# Side-chain substitutions in a minibinder for a Macro domain-containing protein

The target is a Macro domain-containing protein from Eubacteriales.

Target sequence: MNIREEQKDLFVVPQGYYLAHCISGDYALGAGIAKQFVDVYNMRYKLHSQYPIPDGEKYAHVGKAILVDNVFNLVTKPRCFQKPTYETLYDALVDMRDYCEEYDIVKIAMPRIGCGLDRLEWDKVYDMLETVFYTTDIEILICTL

Starting binder: MLTRRQKRLRRARRLAAFIEQNLDNPVRLDLLYADFFSLLASIGMEGAEEAFKRPDRREALREGIRWVREEERAA

Backbone model:
Amino acid sequence: MNIREEQKDLFVVPQGYYLAHCISGDYALGAGIAKQFVDVYNMRYKLHSQYPIPDGEKYAHVGKAILVDNVFNLVTKPRCFQKPTYETLYDALVDMRDYCEEYDIVKIAMPRIGCGLDRLEWDKVYDMLETVFYTTDIEILICTL
Amino acid sequence: MLTRRQKRLRRARRLAAFIEQNLDNPVRLDLLYADFFSLLASIGMEGAEEAFKRPDRREALREGIRWVREEERAA
Repeated sequence: MNIREEQKDLFVVPQGYYLAHCISGDYALGAGIAKQFVDVYNMRYKLHSQYPIPDGEKYAHVGKAILVDNVFNLVTKPRCFQKPTYETLYDALVDMRDYCEEYDIVKIAMPRIGCGLDRLEWDKVYDMLETVFYTTDIEILICTL
Repeated sequence: MLTRRQKRLRRARRLAAFIEQNLDNPVRLDLLYADFFSLLASIGMEGAEEAFKRPDRREALREGIRWVREEERAA
């Protein structure tokens, strides 16, 4: 496992990287970096189209990683106005790791997920990334502004 | 290209080593416990699916580490 941090625009990382970011299970994508995923990937539409919320449910399952194109959408909270927990982030990261191992995905780029608007502490999130991914050969690039 | 089982065994070996390096880090061990025994169950460790019932989690982790090392020798 290799985690490095660079001042870089997440949307211009080299080919070969999968991207990851956090979303709510209602697919709102209305704030933070998720708005850029809407603008660049049409992500809100693709999530509803490819992974519709099941009939009778109000949001997608929390603790899952939903892959659309080369983007892992980490579902860390049920609705947009709620906050993630370290447990829901951990579960989503484990789901993403398992997918990457199954399909030989070895390069992931992401922002400082769970921080800022979601109010998780980066030091704890970074330690969580180490804990989840250290057993893998996956390269993680943290993109900061 | 590794088979699915070969990938899981490689991850189990790495996870066992990481757990040994972190025996004094209860936050990490708490996260790793379920992941470790879920992985061990998937590659054939008897009793691994019932690790959540174990009252002494540290001894359970040591048993898992020993099992992985024995499995490595048999491979």

All structures and binding outcomes here are computed predictions, not measurements.

## F18→Q

Binder F18, on helix 1, packs against target T131 and Y134. Is F18→Q predicted to raise binding?

It isn't; it lowers it sharply, and no reliable pose emerges. Glutamine probably cannot replace the ring's broad nonpolar surface.

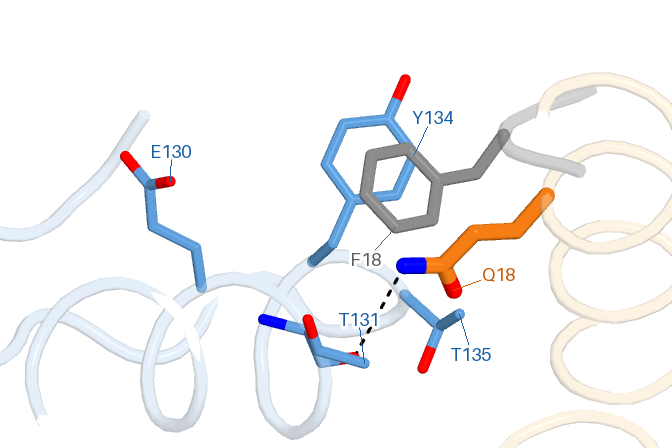
F18→Q near target E130, T131, Y134 and T135, with the old side chain gray, the new one orange and target residues blue. These views use one predicted model apiece and draw its polar contacts as dashes; the text follows the consensus of the predictions, so the two can differ.

## L15→Q

Binder L15, on helix 1, rests on target loop residue T135. Does the L15→Q design gain or lose predicted affinity against the parent, the best design so far?

It gains a great deal and becomes the parent. Q15 still touches T135, while binder K7 adds a hydrogen bond to the target's E102 backbone, and binder R11 packs on target R97 and pairs with D98. A polar side chain may let the helix seat better.

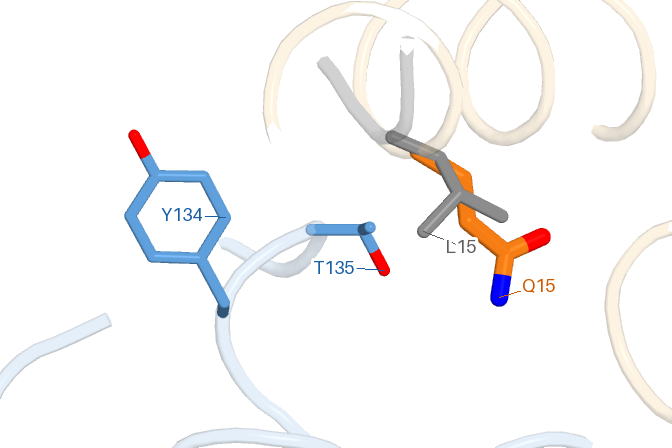
L15→Q near target Y134 and T135.

## F18→Y and K53→E

Binder F18 lies on target T131 and Y134; K53, on helix 3, has no lasting contact. How do F18→Y and K53→E affect predicted affinity?

It decreases greatly, and the binder finds no convincing placement. Either the added hydroxyl or the charge reversal could be responsible.

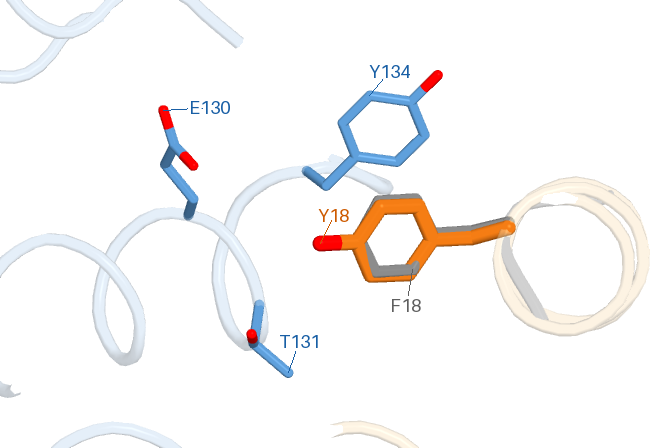
F18→Y near target E130, T131 and Y134.

## F18→Y and Q21→E

Binder Q21 only grazes target Y134, which F18 packs against. Does combining F18→Y with Q21→E make a weaker or stronger predicted partner?

Much weaker, it appears. Y18 keeps Y134 but leaves target T131, E21 still only grazes, and binder R28 loses its salt bridge to target E130. Suspicion falls on tyrosine, shared with the previous design.

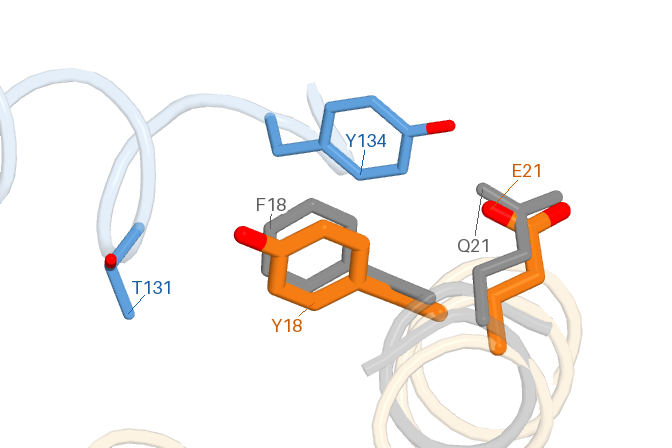
F18→Y and Q21→E near target T131 and Y134.

## F18→Y

Is F18→Y alone, at the binder's contact with target T131 and Y134, a predicted upgrade?

No, a large downgrade. Both contacts survive, so they don't explain it. The hydroxyl may be costly to bury here, and it could account for both preceding losses.

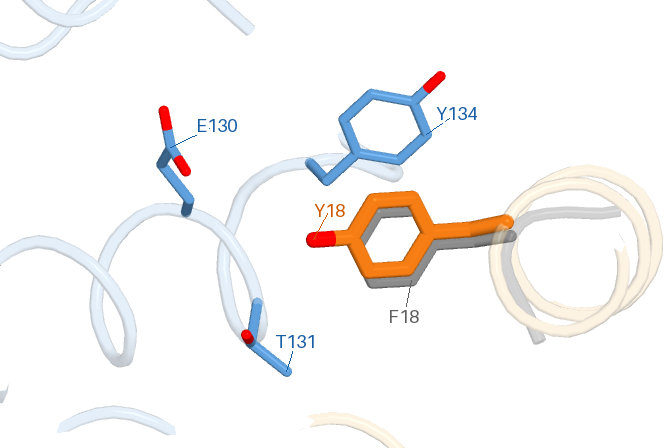
F18→Y near target E130, T131 and Y134.

## Y33→V

Binder Y33, on helix 2, makes no steady target contact. Is Y33→V expected to raise binding?

It isn't; it lowers it. V33 makes no contact either, but binder R11 loses a salt bridge to target E101, suggesting an indirect effect.

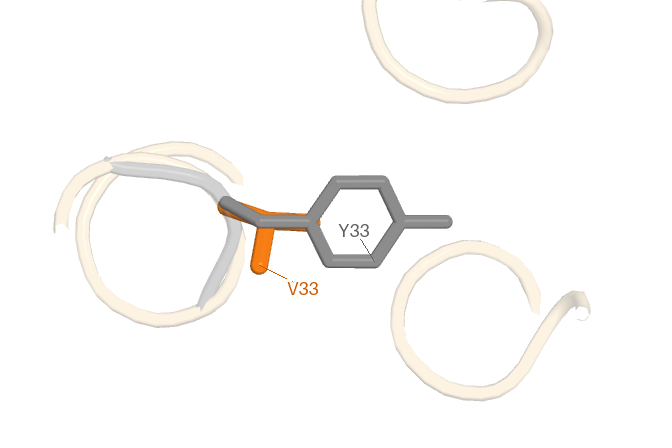
Y33→V, with no target residue close enough to draw.

## A74→R

Binder A74, on helix 4, does not engage the target. Does the A74→R design gain or lose predicted affinity?

It loses affinity. R74 doesn't engage it either, and the contacts offer no explanation.

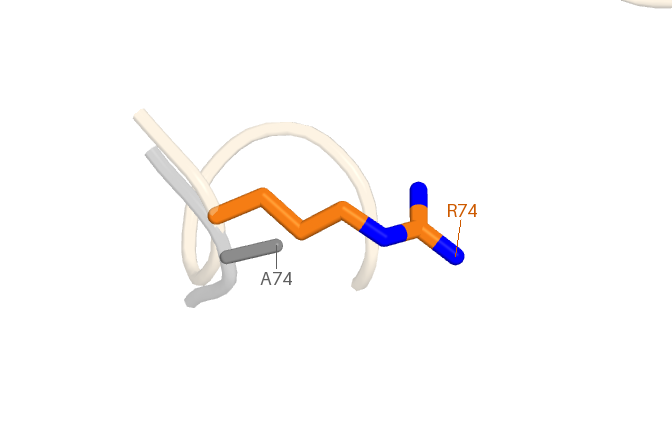
A74→R, with no target residue close enough to draw.

## Q21→E and L39→N

Binder Q21 brushes target Y134, while L39, on helix 2, has no steady contact. What do Q21→E and L39→N do to predicted affinity?

It increases, and both are carried forward. E21 hydrogen-bonds to Y134, and N39 makes no lasting contact. This design alone cannot show which substitution helps.

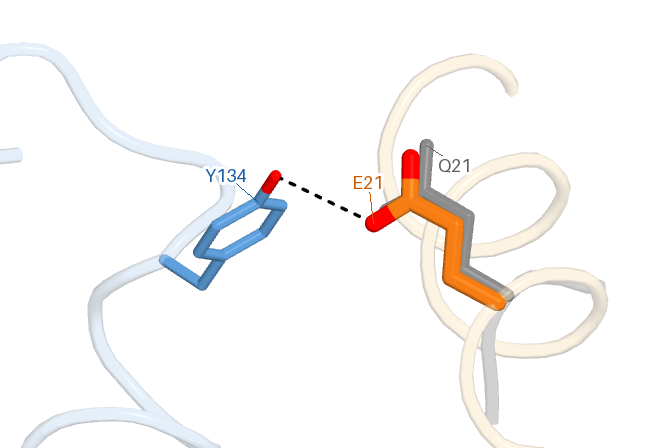
Q21→E near target Y134.

## E21→Q

Binder E21 now hydrogen-bonds to target Y134. Is the E21→Q design a weaker or stronger predicted partner?

Apparently neither, so the parent stays. Q21 loses the bond at no evident cost. The earlier gain therefore seems to come from L39→N, though no contact explains it.

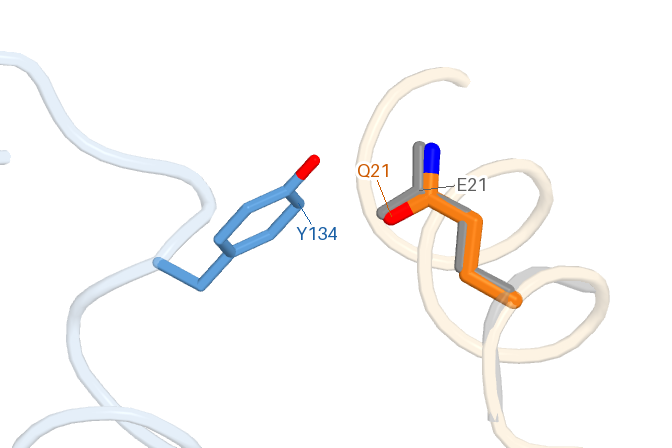
E21→Q near target Y134.

## R11→K and R28→Q

Binder R11 lies against target R97, despite their like charges, and forms salt bridges with D98 and E101. Binder R28, on helix 2, pairs with target D127 and E130. Are R11→K and R28→Q a predicted upgrade?

No, a severe downgrade, with no dependable pose. Lysine lacks arginine's forked tip and glutamine lacks its charge, so either could weaken the hold on these acids.

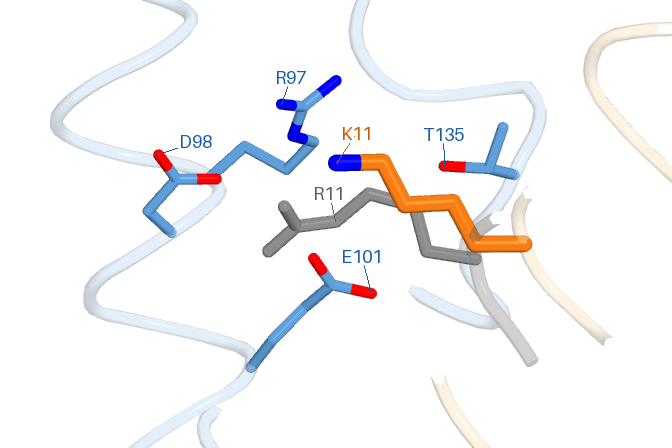
R11→K near target R97, D98, E101 and T135.

## F18→W and E21→R

Binder F18 covers target T131 and Y134, and E21 bonds to the latter. Are F18→W and E21→R predicted to raise binding?

They aren't; they lower it. W18 packs only on Y134, and R21 has no steady contact. The larger ring may fit poorly, but the two effects cannot be separated.

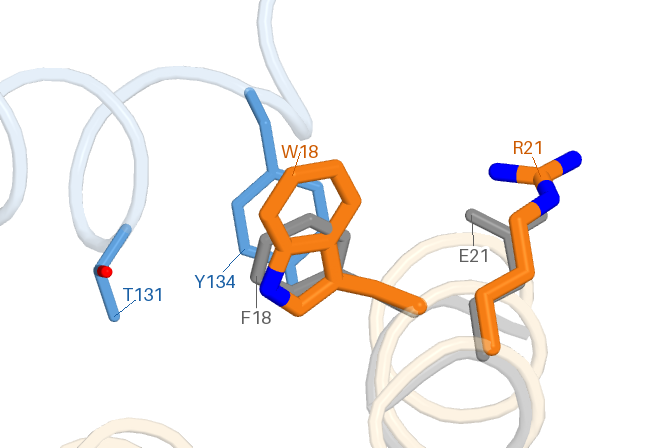
F18→W and E21→R near target T131 and Y134.

## L32→W

Binder L32, on helix 2, packs against target T131. Does the L32→W design gain or lose modelled affinity?

It loses heavily. W32 still touches T131, but binder Q15, F18 and E21 lose their contacts with target T135, T131 and Y134, respectively. The bulky ring probably pushes helix 1 out of place.

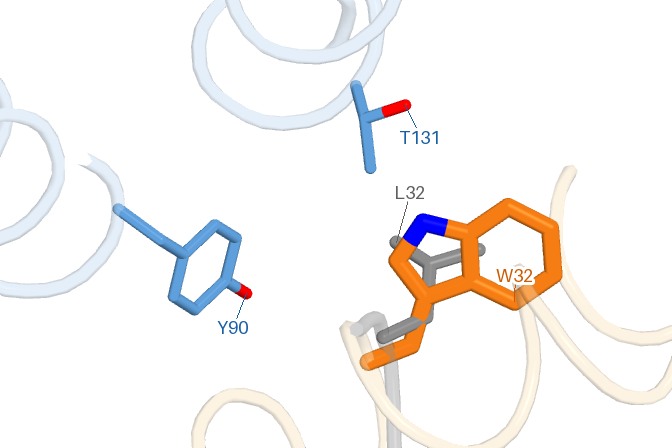
L32→W near target Y90 and T131.

## L31→I

Binder L31, on helix 2, packs on target Y90 and T131, and its backbone hydrogen-bonds to Y90. How does L31→I affect predicted affinity?

It decreases. I31 keeps these contacts, but binder E21 loses its bond to target Y134. That bond seemed dispensable earlier, so isoleucine's branching near the backbone, less comfortable in a helix, may matter more.

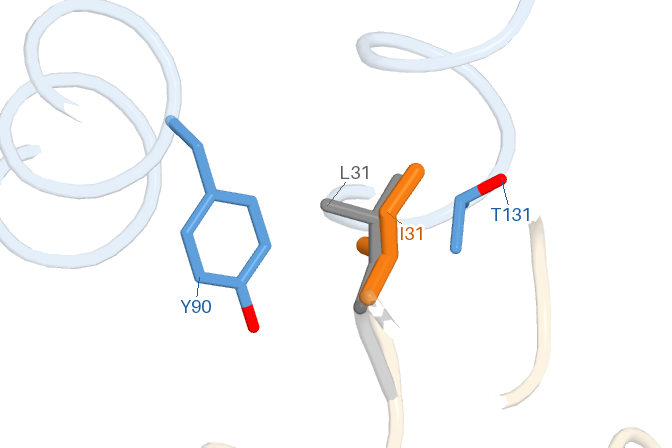
L31→I near target Y90 and T131.

## R14→M and R28→Y

Binder R14, on helix 1, packs on target T135, bonds to its backbone and pairs with D137; binder R28 pairs with target D127 and E130. Do R14→M and R28→Y make a weaker or stronger predicted partner?

Far weaker, it appears. M14 packs on target Y134 and T135 and makes a backbone hydrogen bond with Y134, while Y28 has no steady contact. Binder K7 also loses its bonds to the target backbone. New packing seemingly cannot repay the lost salt bridges.

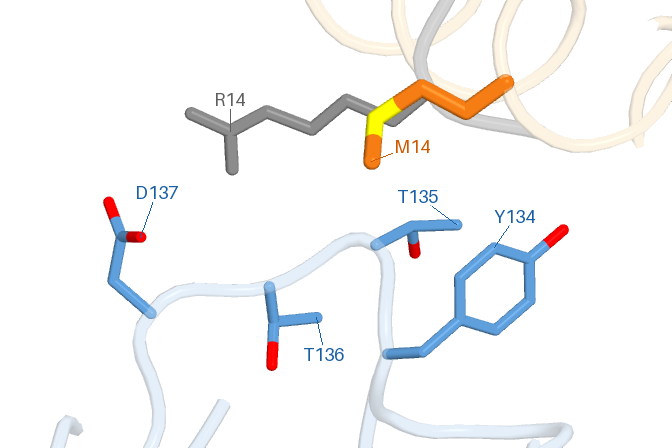
R14→M near target Y134, T135, T136 and D137.

## R14→K and E21→D

Binder R14 holds target T135 and D137, and E21 bonds to target Y134. Are R14→K and E21→D a predicted upgrade?

No, a downgrade. K14 keeps T135 but misses D137, and D21 loses touch with Y134. Both retain their charge, so shorter reach may be the problem.

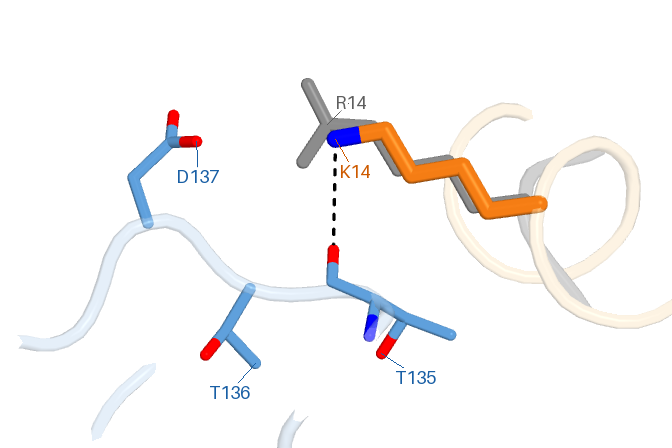
R14→K near target T135, T136 and D137.

## E21→M and Y33→V

Binder E21 hydrogen-bonds to target Y134, whereas Y33 has no steady contact. Are E21→M and Y33→V expected to raise binding?

They are, and this design becomes the parent. M21 packs on Y134, while V33 stays out of contact. Binder F18 adds packing on target T135, and binder K7 and R11 on target E101, though binder L31 loses its hydrogen bond. Since Y33→V hurt an earlier parent, methionine against the aromatic ring is the likelier, though unproven, cause.

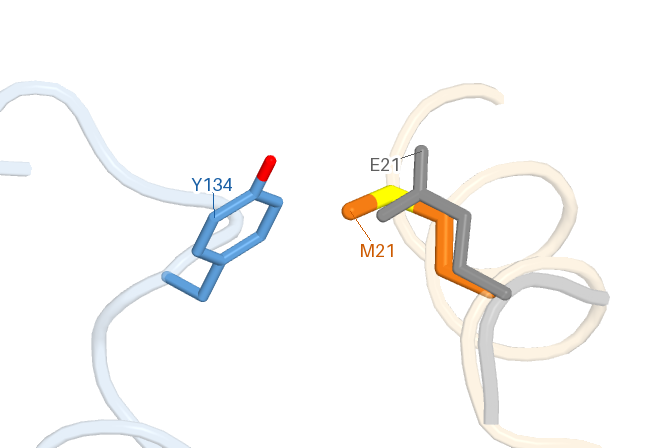
E21→M near target Y134.

## K7→N and L32→N

Binder K7, on helix 1, packs on target E101, bonds to the backbone of E101 and E102, and pairs with D104. Binder L32 rests on target T131. With K7→N and L32→N, does the design gain or lose predicted affinity?

It loses a great deal, leaving no trustworthy pose. Short, neutral asparagine probably replaces neither lysine's charged reach nor leucine's nonpolar packing, but their shares are unknown.

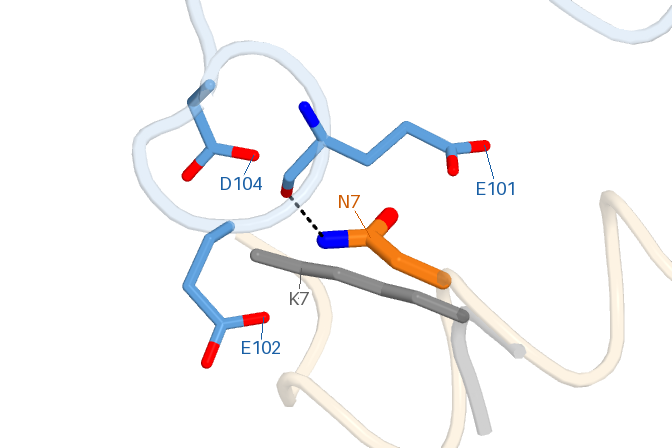
K7→N near target E101, E102 and D104.

## R4→F and L32→E

Binder R4, on helix 1, forms a salt bridge with target E102, and L32 packs on target T131. How do R4→F and L32→E affect computed affinity?

It falls steeply. F4 makes no steady contact, and E32 trades T131 for packing and a hydrogen bond with target Y134. Binder F18 also leaves T131. Losing the salt bridge or placing charge amid nonpolar packing could each contribute.

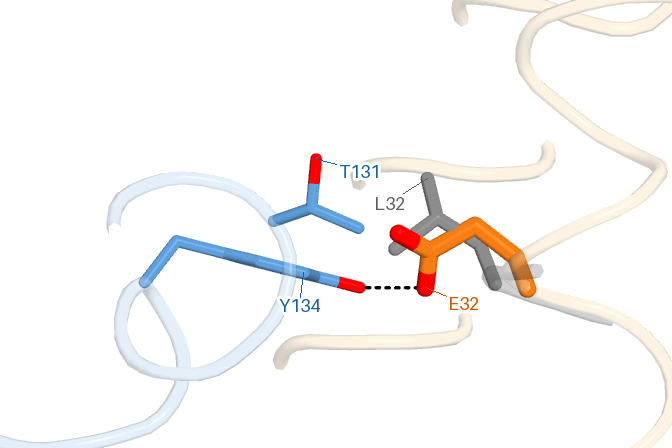
L32→E near target T131 and Y134.

## F18→Y and L32→P

Binder F18 now packs on target T131, Y134 and T135, and L32 on T131. Do F18→Y and L32→P make a weaker or stronger predicted partner?

Much weaker, it appears. Y18 keeps only Y134, although P32 still touches T131. Binder M21 leaves Y134, and binder R28 loses target E130. Tyrosine was already costly alone, and proline may also distort helix 2.

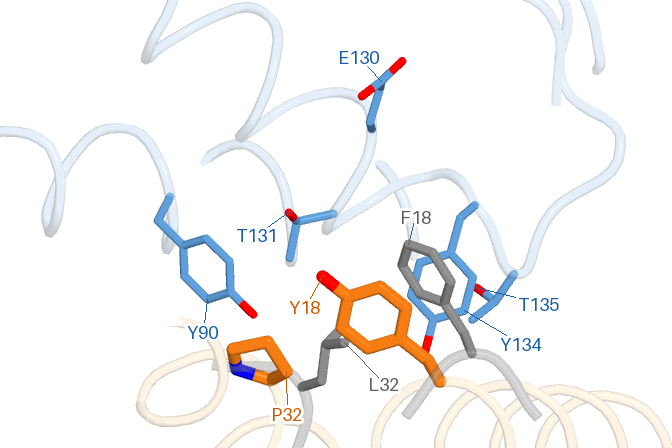
F18→Y and L32→P near target Y90, E130, T131, Y134 and T135.

## What the target asks of a binder

The best design carries L15→Q, Q21→M, Y33→V and L39→N. Its interface is confidently modelled, and it is predicted to bind far better than the start.

Final binder: MLTRRQKRLRRARRQAAFIEMNLDNPVRLDLLVADFFSNLASIGMEGAEEAFKRPDRREALREGIRWVREEERAA

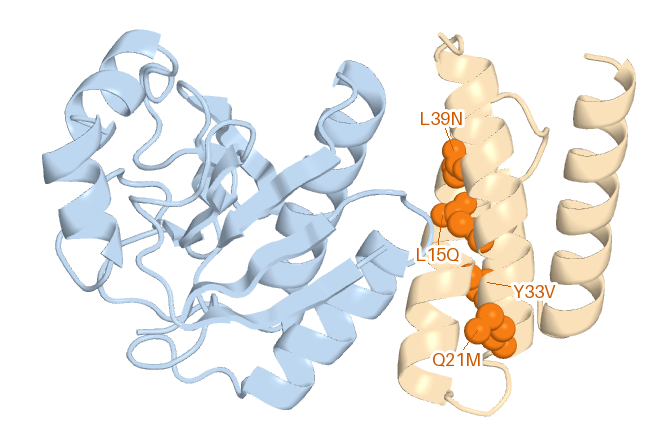
The final complex, with the target pale blue, the binder pale orange and side chains that differ from the start as orange spheres.

The predictions favor close packing over target Y90, T131, Y134 and T135. On the binder, that means phenylalanine at 18, leucine at 31 and 32, glutamine at 15 and probably methionine at 21.

Around this patch, they favor long, positive side chains facing the target's acids: binder R4 to E102, K7 to D104, R11 to D98 and E101, R14 to D137, and R28 to D127 and E130. These were only substituted in pairs, so their individual worth is uncertain. Binder D35, never varied, complements target R97. Away from the contacts, asparagine at binder position 39 seems helpful.

The predictions argue against polar groups at binder position 18, branching near the backbone at 31, extra bulk at 32, and shortening or neutralizing the positive side chains. Polar residues or proline at 32, and tryptophan at 18, also fare poorly, though only tested alongside other substitutions.